Q: A glutamate on one strand of the target, an HMA domain-containing protein, faces the heavy-chain loops of an antibody Fv. How should I read substitutions in this pair?

Target: MQNTLNLSVTGMHCGSCVRRVTTALEAVPGVQVQSVEVGLAHVAFDPDKATPQEIAASINRIGFQASIQ

Starting Fv: VH: EVQLQQSGAELVRAGSSVKMSCKASGYTFTLFSINWVKQRPGQGLEWIGYIRPIDDITKYNEKFKGKTTLTVDKSSSTAYMQLRSLTSEDSAVYFCARYLPGTKTLSFGYWGQGTTLTVSS VL: DISMTQGTSSLSARLGDRVTISCRASQDIDGILNWYQQKPDGTVSLLIYYADKLRSGVPSRFSGSGSGTDYSLTISTLEQEDIATYFCQQTESVTFTFGGGTKLEIK

A: Every structure and binding effect here is predicted by computation, not measured. H: and L: mark the antibody's heavy and light chains, each numbered sequentially. Unprefixed residues, like that glutamate, Glu37, belong to the target. Each round is built on and compared with the running best.

Q: What does H:Arg52→Tyr do? This CDR-H2 arginine hydrogen-bonds to the backbone of Val38 and Gly39.

A: It comes out behind in the prediction, with no reliable placement. Tyrosine probably cannot reproduce arginine's flexible reach toward the backbone carbonyls.

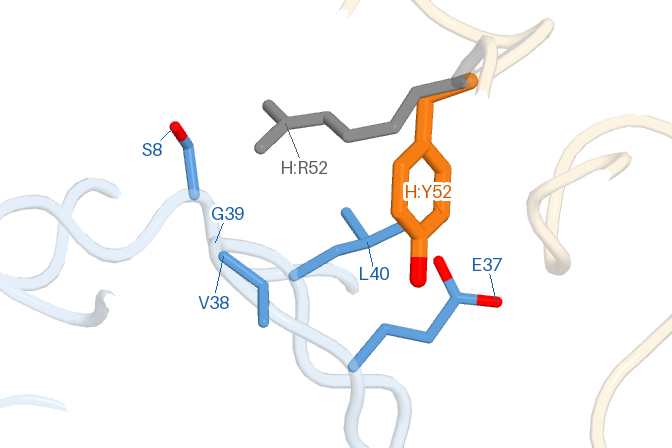
H:Arg52→Tyr overlaid on the earlier pose near Val38, Gly39 and Leu40, with the old side chain gray, the new orange and target residues blue. Dashes in these pictures mark polar contacts in a single prediction; the discussion ignores those that don't recur across predictions.

Q: And H:Thr30→Tyr, at a CDR-H1 position without steady target contact?

A: It is expected to help and joins the running best. The tyrosine grazes Asn6 and His42, so its greater reach may extend the interface.

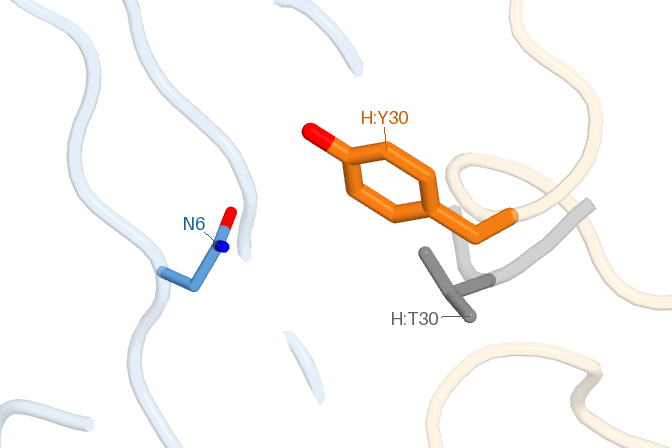
H:Thr30→Tyr beside Asn6.

Q: H:Ser33 hydrogen-bonds to Glu37 through both backbone and side chain. What about H:Ser33→Ala?

A: It is predicted to be very harmful, leaving the pose uncertain. Alanine lacks only the hydroxyl, suggesting that this group's bond to the carboxylate is an anchor.

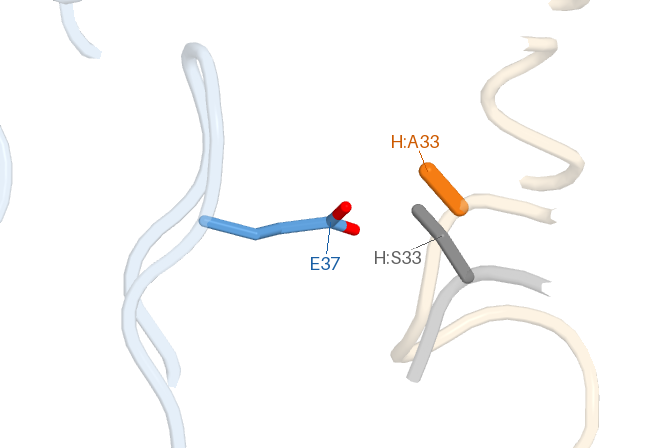
H:Ser33→Ala beside Glu37.

Q: How does H:Arg52→Phe + H:Leu106→Glu fare? The arginine now bonds to Val38's backbone and rests against Leu40, while the CDR-H3 leucine contacts Val18 and Glu37.

A: The pair comes out far behind in the prediction, without a dependable pose. Lost hydrogen bonding or added negative charge could be responsible; this round cannot separate them.

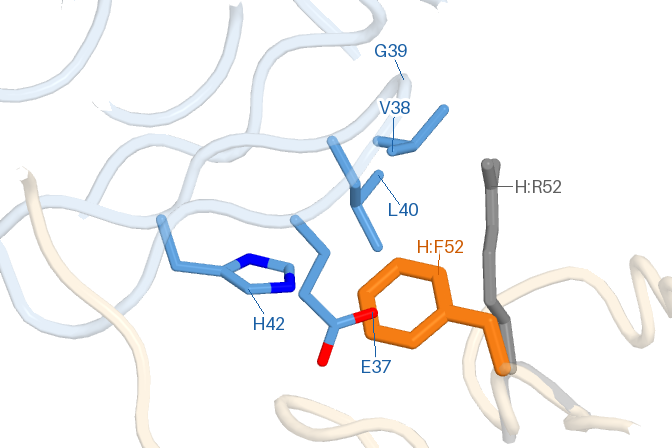
H:Arg52→Phe overlaid on the earlier pose near Val38 and Leu40.

Q: What about H:Lys104→Pro? This CDR-H3 lysine lies along Arg19 and Thr22 and forms a salt bridge with Glu26.

A: It is expected to hurt. Proline keeps only the Arg19 contact, presumably lacking the length and charge to engage the rest of that helix face.

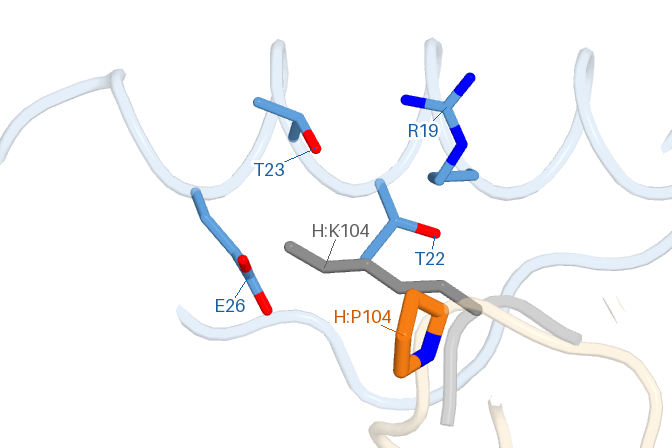
H:Lys104→Pro with Arg19, Thr22 and Glu26.

Q: In CDR-L3, L:Glu92 hydrogen-bonds to Ser16 and, backbone to backbone, to Gly15. What follows from L:Glu92→His?

A: The prediction puts it far behind, and its placement is unreliable. A carboxylate probably suits the exposed backbone amides at the start of this helix better than histidine does.

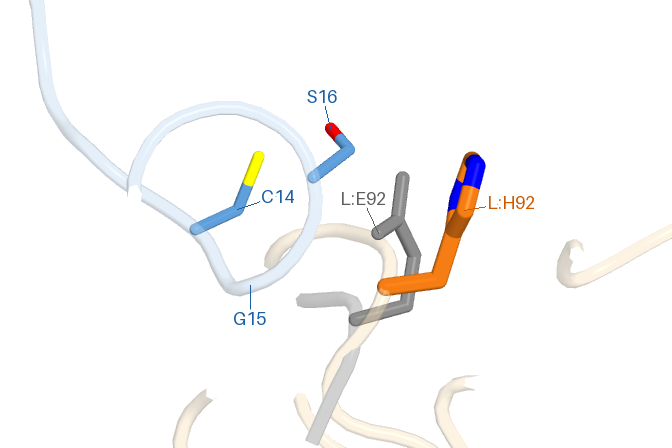
L:Glu92→His with Cys14, Gly15 and Ser16.

Q: And H:Phe32→Leu + H:Tyr50→Asp? The phenylalanine sits against Ser35, and the CDR-H2 tyrosine just brushes Val38.

A: Together they are expected to hurt badly, and no clear pose emerges. Losing the rings may unsettle the binding loops, but neither substitution can be blamed individually.

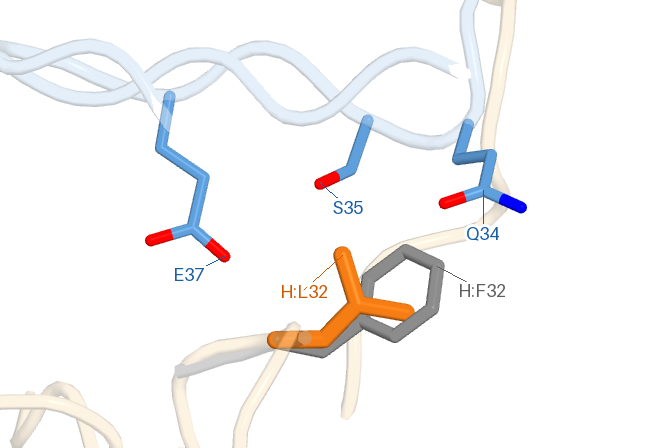
H:Phe32→Leu overlaid on the earlier pose near Gln34, Ser35 and Glu37.

Q: Back at the serine that bonds to Glu37, what does H:Ser33→Asp do?

A: It comes out far behind in the prediction, with no trustworthy contacts. Like alanine, aspartate removes the hydroxyl donor, and it probably repels Glu37 as well.

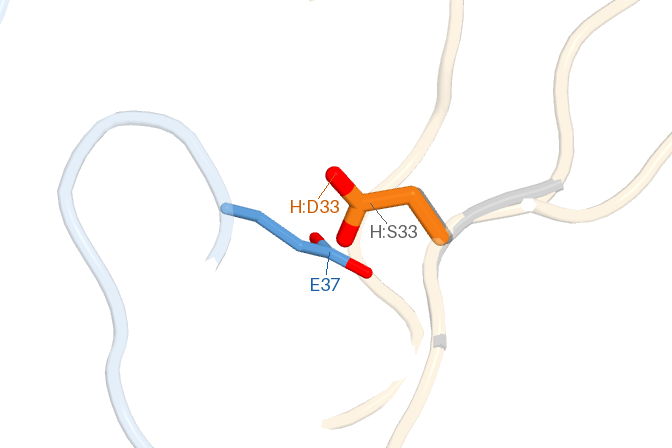
H:Ser33→Asp overlaid on the earlier pose beside Glu37.

Q: What about H:Leu106→Glu alone, where leucine meets Val18 and Glu37?

A: It is predicted to be very harmful even with H:Arg52 intact. The pose is unresolved, but an acid seems ill suited between a hydrophobic valine and another acid.

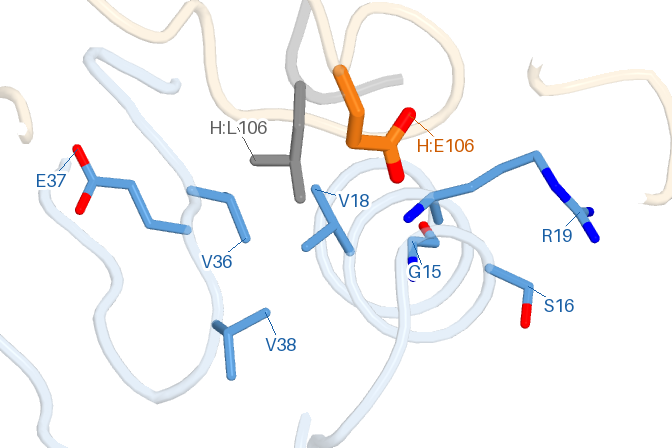
H:Leu106→Glu overlaid on the earlier pose near Val18 and Glu37.

Q: In CDR-L2, L:Tyr50 leans on Arg19 and hydrogen-bonds to it. How does L:Tyr50→Trp compare?

A: It comes out far ahead in the prediction and becomes the running best. Tryptophan lies against Arg19 without the hydrogen bond; its broader ring may better accommodate the positively charged guanidinium.

Shifts elsewhere may contribute. H:Gly102 gains a backbone-to-backbone bond with Gln34, L:Glu92 gains a bond to Gly15's backbone, and L:Asp30 trades its Arg19 salt bridge for contact with Ser16. H:Ile54 leaves Leu40, and H:Lys104 leaves Arg19.

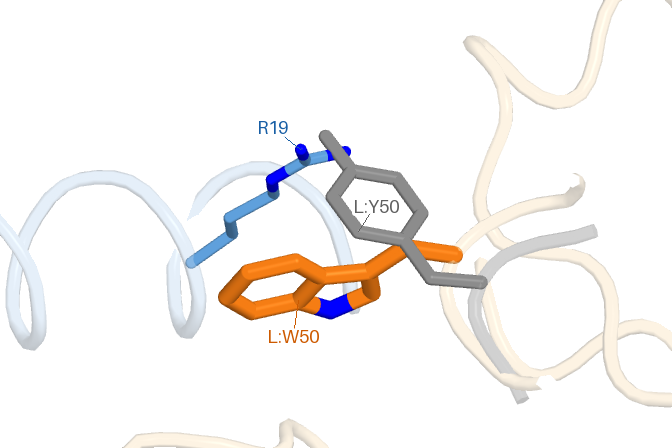
L:Tyr50→Trp beside Arg19.

Q: And H:Arg52→Trp, replacing the arginine at Val38's backbone and Leu40?

A: It is expected to hurt greatly, and the model cannot place it reliably. As with tyrosine, a rigid ring seems a poor replacement for a long, flexible hydrogen-bond donor.

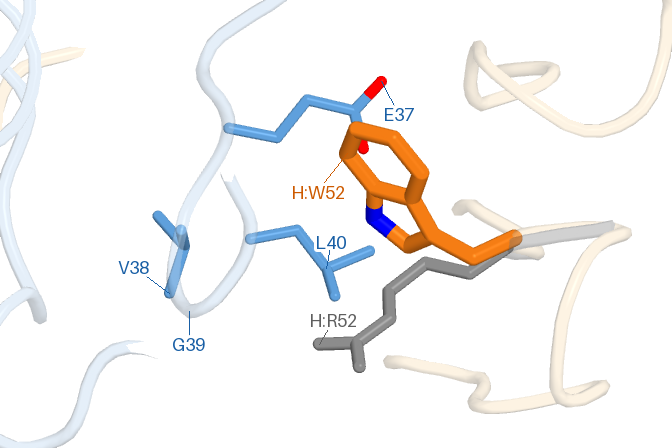
H:Arg52→Trp overlaid on the earlier pose near Val38 and Leu40.

Q: What happens with H:Gly102→Trp, where the CDR-H3 backbone pairs with Gln34?

A: The variant falls far behind in the prediction and lacks a convincing pose. Such a close backbone approach may require glycine's small size or flexibility.

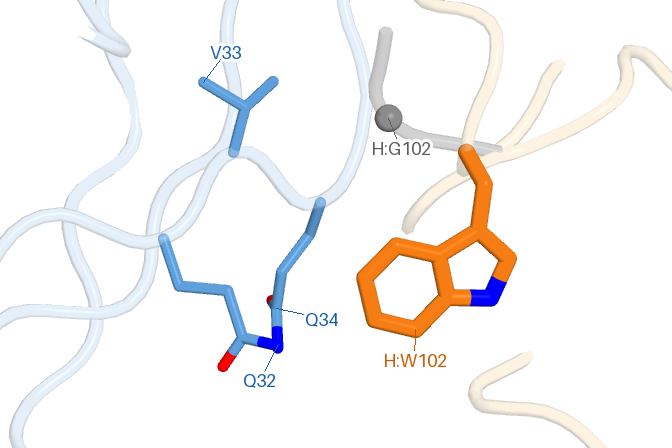
H:Gly102→Trp with Gln32, Val33 and Gln34.

Q: What about L:Gly31→Asp + L:Ala51→Ser, in CDR-L1 and CDR-L2? Neither original residue steadily touches the target.

A: The combination is predicted to be harmful. The aspartate only skims Arg19, and the serine makes no lasting contact, so the contacts do not explain the result.

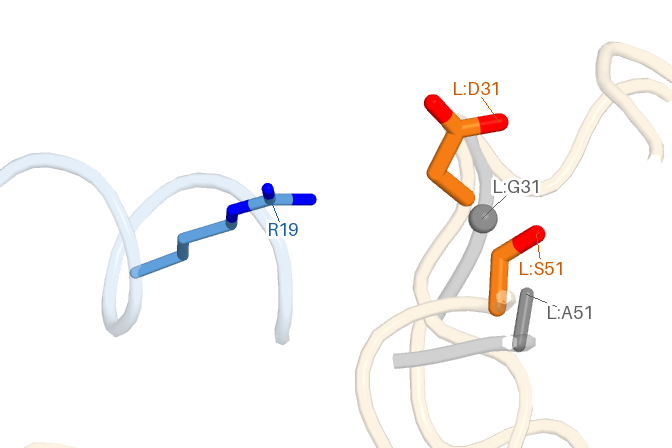
L:Gly31→Asp + L:Ala51→Ser with Arg19.

Q: H:Thr103, in CDR-H3, rests against Thr22 and Glu26. How does H:Thr103→Phe do?

A: It comes out behind in the prediction. Phenylalanine keeps Thr22 but loses Glu26, plausibly because a bulky nonpolar ring offers a carboxylate little.

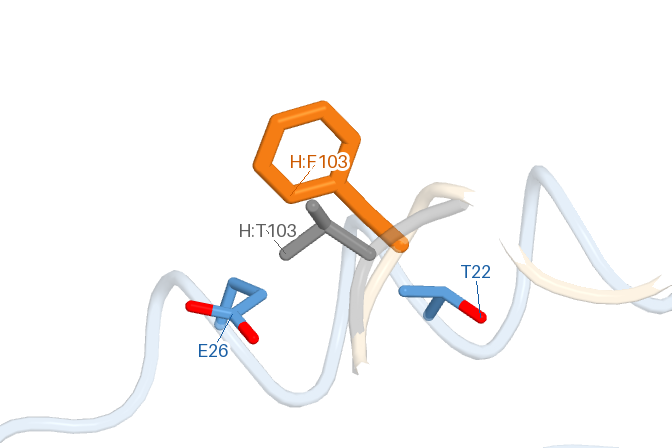
H:Thr103→Phe with Thr22 and Glu26.

Q: And H:Thr103→Ser + L:Ala51→Ser, changing that same threonine and the alanine without steady contact?

A: This pair is predicted to be helpful, and both enter the running best. H:Ser103 hydrogen-bonds to Glu26 in place of threonine's packing, while L:Ser51 has no stable target contact. The new bond is a plausible reason, though neither substitution is tested alone.

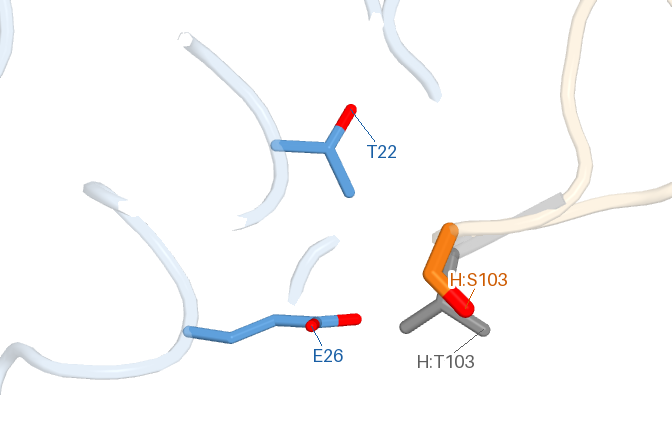
H:Thr103→Ser with Thr22 and Glu26.

Q: What does H:Leu100→Gly do? This CDR-H3 leucine has no consistent target contact.

A: It is expected to hurt. Glycine makes no steady contact either, but its neighbors shift. Hydrogen bonds disappear between H:Gly102 and Gln34, H:Ser103 and Glu26, and H:Thr105 and Val36's backbone. Instead, H:Ser103 meets Ser35, while H:Lys104 touches Thr22 and forms a salt bridge with Glu26. The leucine probably supports the loop's shape.

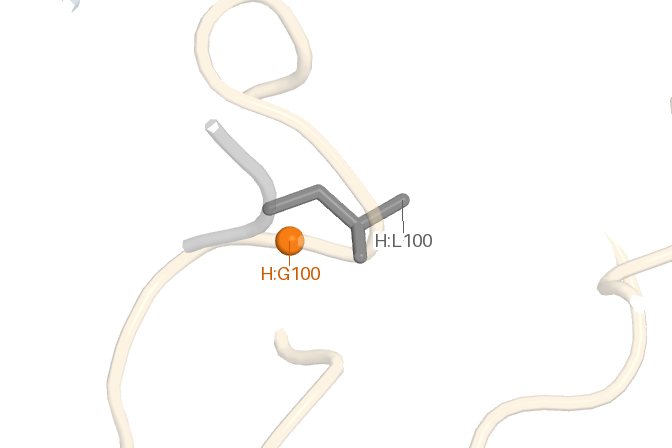
H:Leu100→Gly, with no target residue close enough to draw.

Q: Which design is best overall?

A: The one carrying H:Thr30→Tyr + H:Thr103→Ser + L:Tyr50→Trp + L:Ala51→Ser. It comes out far ahead of the start in the prediction, with a confidently modelled interface.

Final Fv: VH: EVQLQQSGAELVRAGSSVKMSCKASGYTFYLFSINWVKQRPGQGLEWIGYIRPIDDITKYNEKFKGKTTLTVDKSSSTAYMQLRSLTSEDSAVYFCARYLPGSKTLSFGYWGQGTTLTVSS VL: DISMTQGTSSLSARLGDRVTISCRASQDIDGILNWYQQKPDGTVSLLIYWSDKLRSGVPSRFSGSGSGTDYSLTISTLEQEDIATYFCQQTESVTFTFGGGTKLEIK

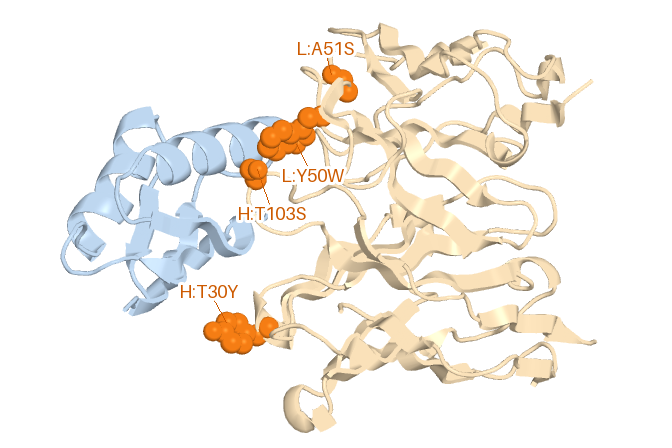
The final complex, with the target pale blue, the binder pale orange and side chains that differ from the start as orange spheres.

Q: What does this target want from a binder?

A: Around Glu37, the predictions favor a small hydroxyl donor at H:33, arginine at H:52 for Val38's backbone, and hydrophobic leucine at H:106 against Val18. Along the strands, they favor tyrosine at H:30 reaching His42 and glycine at H:102 pairing with Gln34, with H:Leu100 apparently bracing CDR-H3. H:Leu31 and H:Phe32 also line this surface, though their individual contributions are untested.

On the helix, they favor glutamate at L:92 by Gly15 and Ser16, tryptophan at L:50 against Arg19, lysine over proline at H:104, and probably a small polar residue at H:103 for Glu26. They disfavor acids facing Glu37, aromatic rings at H:52, bulk at H:102 or H:103, and glycine at H:100, even though that position makes no steady contact with the target.